# Reading an Interface: A Nanobody Against V-type ATP Synthase Subunit F

The surface to be covered belongs to V-type ATP synthase subunit F, from Eubacteriales. It is built from the protein's first strand, a loop early in the chain, and the last helix with the tail that follows it. The binder is a nanobody, a single antibody domain that makes contact mainly through three variable loops, CDR1 to CDR3. Structures and outcomes alike are computed, and no experiment stands behind any of them.

Target sequence: MRYKIAAMGRPDEVFPFLQIGIDTFAPEGGNALSRQVAGLVKEGYALFFVSQDCLAKNPALLSSYDHHPSVTIVPIPGLVSEQSLGLERIQSMVEKALGQNIL
Starting binder sequence: QVQLQESGGGLVQAGGSLRLSCAASGSISSLIGMGWYRQAPGKLRELVAAIFSSGSITYADSVKGRFTISRDNAKNTVYLQMNSLKAEDTAVYYCNAWSLIRSDLDVYWGQGTQVTVSS

Predicted complex (target, then binder):
Amino acid sequence: MRYKIAAMGRPDEVFPFLQIGIDTFAPEGGNALSRQVAGLVKEGYALFFVSQDCLAKNPALLSSYDHHPSVTIVPIPGLVSEQSLGLERIQSMVEKALGQNIL
Amino acid sequence: QVQLQESGGGLVQAGGSLRLSCAASGSISSLIGMGWYRQAPGKLRELVAAIFSSGSITYADSVKGRFTISRDNAKNTVYLQMNSLKAEDTAVYYCNAWSLIRSDLDVYWGQGTQVTVSS
């Protein structure tokens, strides 16, 4: 079973994900974000790391996928605390999401 | 890709112990973790334990303190030591593996091994 991982946020928020080869996307504004995510789901993306700022501006996104059987939205933690996101940190975020029985 | 072979299931009395093994073979260099799920009749498959290449370990609340997951990296094998077994632990136990290459997350499953706990 194959799933794709996406990271969504401003360039500085998602750059660490890009460095390890995870696909990154700039979130579309306003109501277009939900359509953007739905389009990515159709392309096979199932795990979305989304910046906390983006989620705060688009609270309906989380509720749209709360009970989805195969799609999970995860806030990007720690970026506002200025912690450096190295390869091991990003892999740890993926591992944590997997340990929550997502995939 | 990746093939998973489970062993060690069987019938055991409540309070007893079993040790499950799962050996991974094939294209294993991209594995980031391995784990155990279980499925009882009429229930959804649930995570039991996982161990990741970072050394991080996760357990389901229902098995904490009774089950221990471990890994032998030289053999690409994970083990689930199941102690103090209860009737509620009766299920088919599935080994799984996660492979991550760039944005592609592949999930592999074993065929399952039955664990039956009698009272």

Numbering simply runs along each chain as shown, not by an antibody scheme. On the target, the strand M1 to I5 offers both greasy side chains and the positive charges of R2 and K4. The loop I20 to D23 exposes much of its backbone. The helix from I90 to L98 mixes oily V94 and L98 with polar Q91 and acidic E95. The starting nanobody has no settled position on this surface in the model.

## 1. L to F at position 105

Position 105 lies in CDR3 of the binder. What happens when its leucine becomes a larger, aromatic phenylalanine?

The mutation is predicted to impair binding, so the starting design stays the best design so far. Neither version has a reliably placed side chain here, so the contacts cannot say why. Both residues are hydrophobic, so a loss of greasiness is not an obvious explanation.

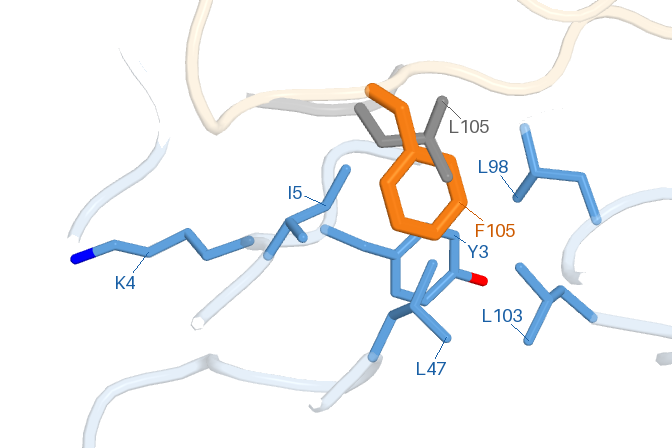
L to F at position 105, with the old side chain gray, the new one orange, and target residues Y3, I5, L98 and L103 among those in blue. The close-ups each come from a single predicted structure, whose polar contacts are dashed; a bond that most other predictions lack is treated as absent in the text.

## 2. S to I at position 56

Serine 56 sits in CDR2. Does a bulkier, oily isoleucine suit this spot better?

The modelled interface improves, and this version becomes the best design so far. S56 has no dependable placement beforehand, whereas I56 rests against S92 and K96 on the target's last helix. Its larger hydrophobic side chain probably gives the loop more to hold on with, including the carbon chain of K96.

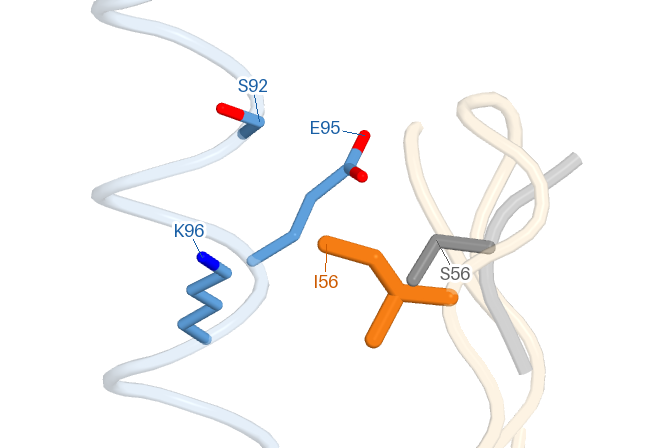
S to I at position 56, shown with target residues S92, E95 and K96.

## 3. S to D at position 54 and I to P at position 56

Both mutations fall in CDR2. Can the loop take an acidic residue at 54 together with a proline at 56?

Predicted binding is strongly reduced, and the best design so far is kept. Before the change, S54 hydrogen-bonds to the target's E95 while I56 lies against S92 and K96. Afterwards neither residue has a trustworthy position. Negative D54 may be repelled by negative E95, but the proline arrives at the same time, so the blame cannot be assigned.

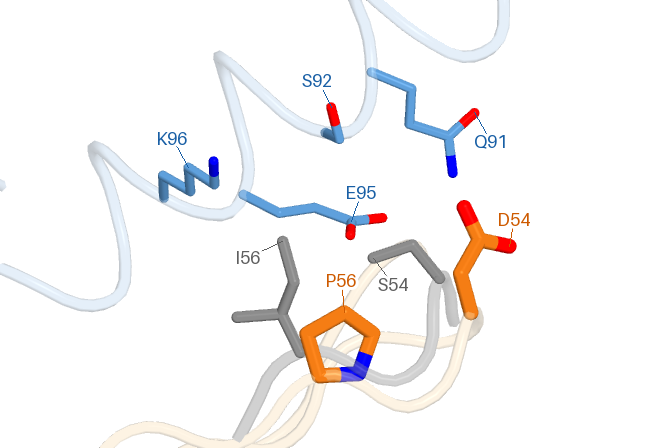
S to D at position 54 and I to P at position 56, with the variant laid onto the earlier design's pose near Q91, S92, E95 and K96.

## 4. R to G at position 102 and D to I at position 104

In CDR3, arginine 102 shrinks to glycine while aspartate 104 turns into isoleucine. Is the loop better off?

This pair scores above the best design so far and replaces it. R102 had been lying against G21; G102 only grazes I20, G21 and I22. D104 had touched R2, and I104 now covers R2 and K4. Elsewhere, the binder's I32 loses its contact with Q91. The wider hydrophobic contact of I104 may help, though the pair leaves each mutation's share unknown.

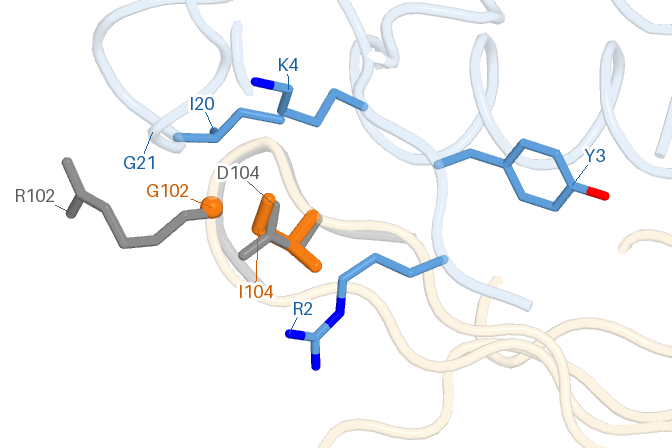
R to G at position 102 and D to I at position 104, shown with target residues R2, Y3, K4, I20 and G21.

## 5. L to I at position 100 and D to G at position 106

Again in CDR3, leucine 100 becomes its close relative isoleucine, and aspartate 106 loses its side chain altogether. How does the interface respond?

It deteriorates sharply in the model, and the best design so far stands. I100 actually settles more fully on I5 and V94, which L100 only skimmed. D106, however, had formed a salt bridge with R2, a pairing of opposite charges; G106 merely brushes M1 and R2. A backbone hydrogen bond from S54 to E95 disappears too. Losing the acid is the likelier cause, but this round does not isolate it.

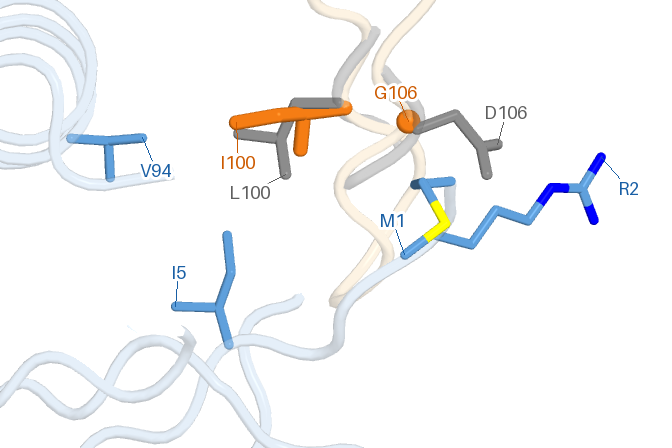
L to I at position 100 and D to G at position 106, shown with target residues M1, R2, I5 and V94.

## 6. S to I at position 103 and L to Q at position 105

Here a small polar CDR3 residue turns greasy and a greasy one turns polar. Does the swap work?

The pair scores far below the best design so far, which remains in place. S103 had been closely engaged: its backbone bonded with the backbones of I5 and G21, and its side chain with D23 and the backbones of I5 and D23, while it also touched I22. L105 had paired backbones with Y3 and nestled among Y3, I5, L98 and L103. Both placements are lost. Isoleucine cannot replace serine's side-chain hydrogen bonds, yet either mutation could be responsible.

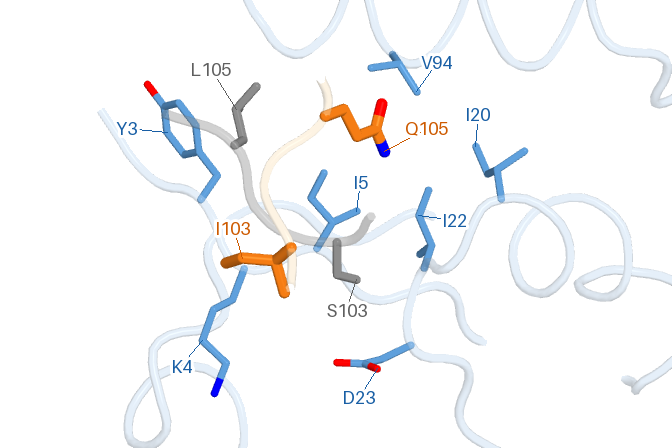
S to I at position 103 and L to Q at position 105, shown with target residues including Y3, I5, I22, D23 and V94.

## 7. S to R at position 53

What does a long, positively charged arginine do in place of serine 53 in CDR2?

Predicted binding is essentially unchanged, and the best design so far is retained. S53 hydrogen-bonds to Q91 and E95, whereas R53 makes only a light contact with E95. Arginine's charge suits acidic E95, which may offset the missing hydrogen bonds.

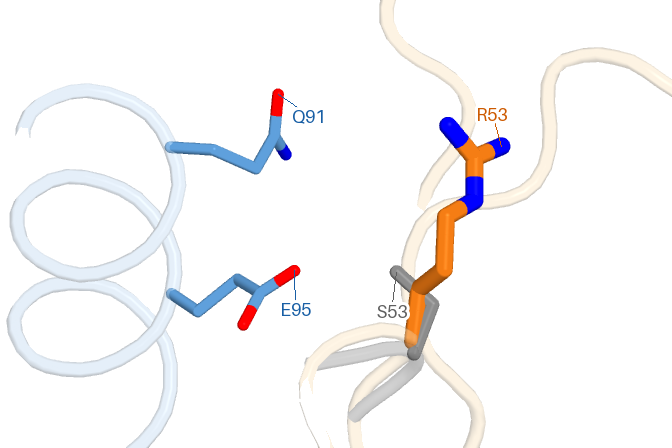
S to R at position 53, shown with target residues Q91 and E95.

## 8. I to V at position 56 and L to K at position 100

Isoleucine 56 in CDR2 is trimmed to valine, and leucine 100 in CDR3 becomes a charged lysine. Do the two together shift the balance?

Hardly: this version scores level with the best design so far, which is not replaced. V56 touches S92, E95 and K96, where I56 had met S92 alone. K100 lies on I5 and I22 and hydrogen-bonds to the backbone of I20, where L100 had lightly touched I5 and V94. S53 loses its hydrogen bond to Q91. These gains bring no predicted benefit, and the contacts do not show why.

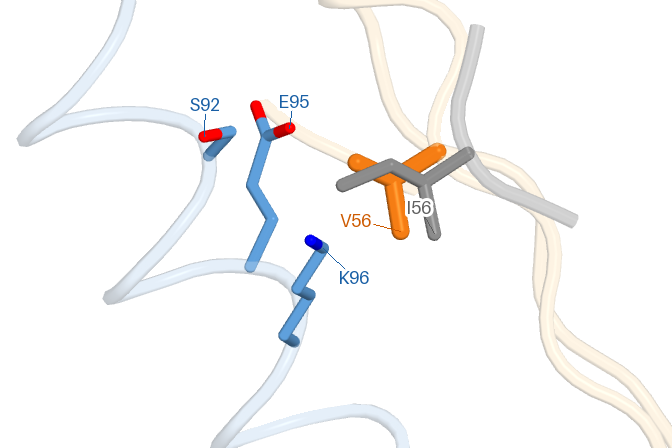
I to V at position 56, shown with target residues S92, E95 and K96.

## 9. L to V at position 100 and D to T at position 106

Both CDR3 side chains change, leucine 100 to smaller valine and aspartate 106 to uncharged threonine. Is threonine an adequate stand-in for the acid?

The combination is predicted to diminish binding, and the best design so far holds. V100 keeps a faint touch on I5 but leaves V94. T106 still rests against R2, without the salt bridge D106 made, and I104 also loses R2. The missing negative charge is a plausible reason, shared with an unknown contribution from position 100.

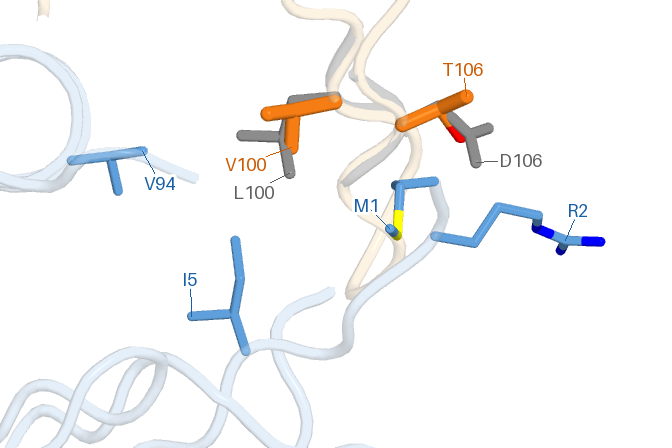
L to V at position 100 and D to T at position 106, shown with target residues M1, R2, I5 and V94.

## 10. S to D at position 54 and D to Y at position 106

An acid appears in CDR2 while another leaves CDR3, replaced by tyrosine. Can the interface absorb both?

The modelled interface deteriorates severely, leaving the best design so far as it was. S54 had hydrogen-bonded to E95 through both its backbone and its side chain, and D106 had held R2 in a salt bridge. Neither new residue finds a settled place. On charge alone, D54 facing E95 and Y106 facing R2 both look unfavorable, but their effects cannot be separated.

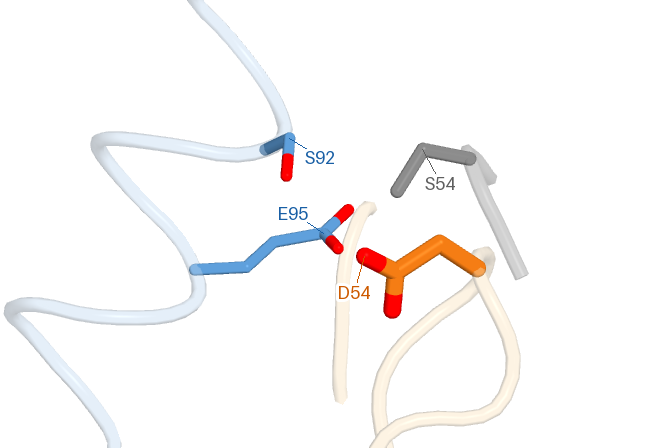
S to D at position 54, shown with target residues S92 and E95.

## 11. T to S at position 58 and S to T at position 103

Threonine 58 in CDR2 and serine 103 in CDR3 exchange identities, a difference of one methyl group each. Is so small a change harmless?

No, the exchange is predicted to impair binding, and the best design so far continues. S58 keeps T58's contact with G99 and adds a hydrogen bond to its backbone. T103 retains only contact with I22, losing its hydrogen bonds to I5, G21 and D23. Around them, I32 gains Q91 and E95, I56 trades S92 for E95, and L47 leaves G99 and N101. The extra bulk at 103 may be what disturbs that network, though two mutations are in play.

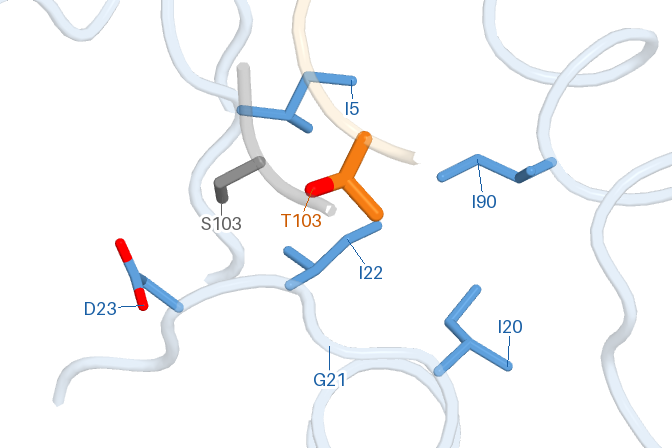
S to T at position 103, shown with target residues including I5, G21, I22 and D23.

## 12. L to Q at position 105

Glutamine returns at position 105, this time alone. Is it enough to upset the interface by itself?

It is: predicted binding is greatly reduced, and the best design so far is unchanged. L105 sits among Y3, I5, L98 and L103 and pairs backbones with Y3; Q105 has no dependable placement. A polar side chain is probably a poor match for such greasy surroundings.

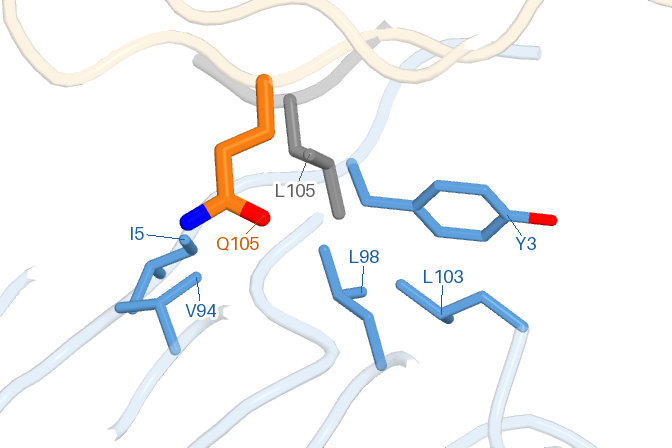
L to Q at position 105, with the variant laid onto the earlier design's pose near Y3, I5, V94, L98 and L103.

## 13. F to N at position 52

Phenylalanine 52 in CDR2 gives way to small, polar asparagine. Does the binder miss the aromatic ring?

The mutation is predicted to boost binding and yields a new best design so far. F52 had lain against E95, L98 and G99; N52 instead touches and hydrogen-bonds to Q91. The whole pose shifts. The binder's framework residue Y37 now reaches L98 and G99 and hydrogen-bonds to the backbone of E95, while L47 leaves G99 and N101 and S53 loses its bond to Q91. Polar asparagine probably matches polar Q91 better than phenylalanine would.

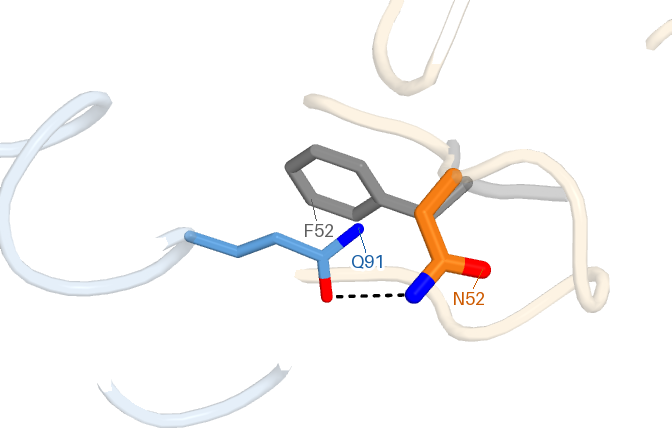
F to N at position 52, with the old binder laid onto the new pose beside target residue Q91.

## 14. N to V at position 96

Asparagine 96, at the start of CDR3, becomes hydrophobic valine. Does a residue with so little contact matter?

It appears to matter a great deal: this variant scores far below the best design so far, which is kept. N96 only grazes L98, and V96 has no steady contact. Nearby, R45 loses its hydrogen bond to the backbone of L98, and W98 exchanges V94 for E95, while S103 gains contact with D23. These modest shifts do not fully explain so large a predicted drop.

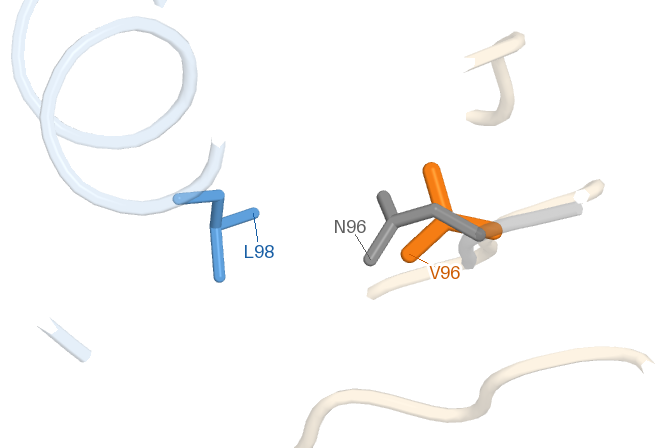
N to V at position 96, shown with target residue L98.

## 15. I to S at position 32 and G to M at position 102

Isoleucine 32 in CDR1 becomes small and polar as glycine 102 in CDR3 gains a long, flexible side chain. What is the net effect?

Predicted binding is reduced, and the best design so far stays. I32 had lain firmly against Q91, which S32 barely reaches. M102 grazes I20, G21 and I22 just as lightly as G102 did, and A50 picks up contact with E95. Serine's smaller size may explain the weaker hold on Q91, but methionine's part is unresolved.

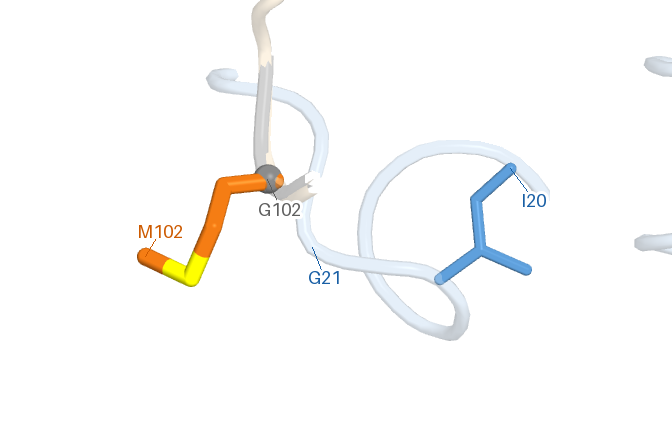
G to M at position 102, shown with target residues I20 and G21.

## 16. N to Y at position 52 and I to S at position 56

In CDR2, asparagine 52 becomes tyrosine and isoleucine 56 goes back to the original serine. Does the loop gain from the trade?

The modelled interface improves, and this becomes the best design so far. Y52 stays against Q91 and hydrogen-bonds to E95, in place of N52's bond to Q91. S56 lightly touches Q91 where I56 had lightly touched E88. L47 now contacts E95, and T58 both touches and hydrogen-bonds to it. Tyrosine pairs a broad ring with a polar hydroxyl, which plausibly suits this mixed surface, though the serine may contribute.

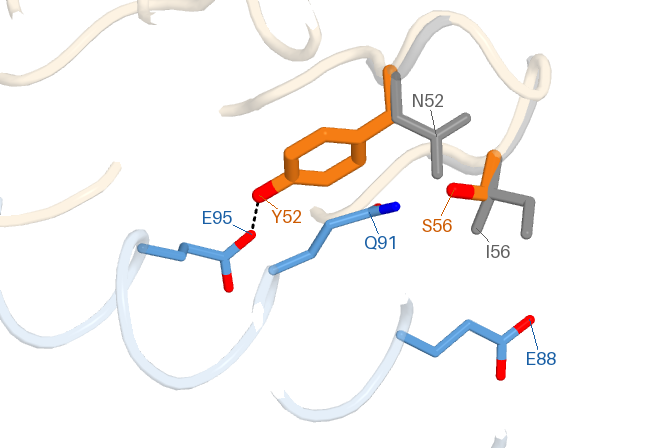
N to Y at position 52 and I to S at position 56, shown with target residues E88, Q91 and E95.

## What this target wants from a binder

The last version is the best overall, with a modelled interface far better than the start's. It differs from the start by Y52, G102 and I104.

Final binder sequence: QVQLQESGGGLVQAGGSLRLSCAASGSISSLIGMGWYRQAPGKLRELVAAIYSSGSITYADSVKGRFTISRDNAKNTVYLQMNSLKAEDTAVYYCNAWSLIGSILDVYWGQGTQVTVSS

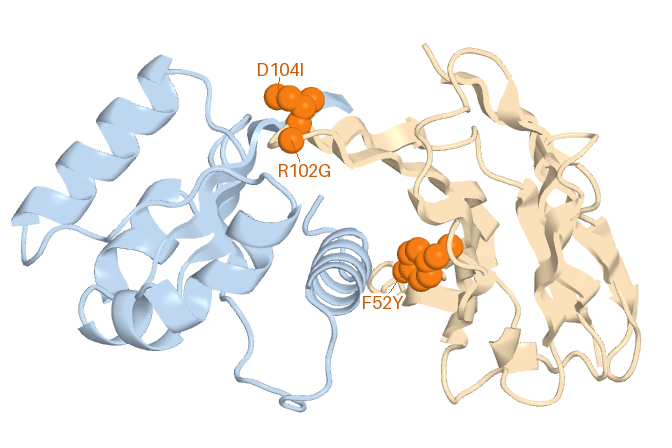
The whole final complex, with the target pale blue, the binder pale orange, and side chains that differ from the start as orange spheres.

Along the first strand, the predictions favor leucine at 105, held among Y3, I5 and V94. Glutamine fails there even alone, and phenylalanine, tried on the start, also ranks lower. They favor an acid at 106 to pair with R2: glycine, threonine and tyrosine all accompany losses, though never as lone mutations. Isoleucine at 104 fits over R2 and K4, but it arrived together with G102. Serine at 103 seems best left small and hydrogen-bonding, again on paired evidence. Position 100 looks more forgiving, since lysine there, alongside V56, leaves the prediction level.

Facing the last helix, position 52 favors a side chain that can address Q91 and E95: asparagine outscores phenylalanine, and tyrosine goes further in company with S56. Position 56 depends on context, as isoleucine helps early and serine accompanies a later gain. Position 53 tolerates either serine or arginine. An acid at 54, close to E95, is best avoided, although both attempts included another mutation. Isoleucine at 32 offers Q91 a hydrophobic partner, and N96 deserves keeping even though its contacts do not reveal why.

The framework helps as well: Y37 and R45 hydrogen-bond to the target's backbone around the helix end and tail. Overall, the predictions favor grease against grease, opposite charges together, and small polar residues where the backbone is exposed.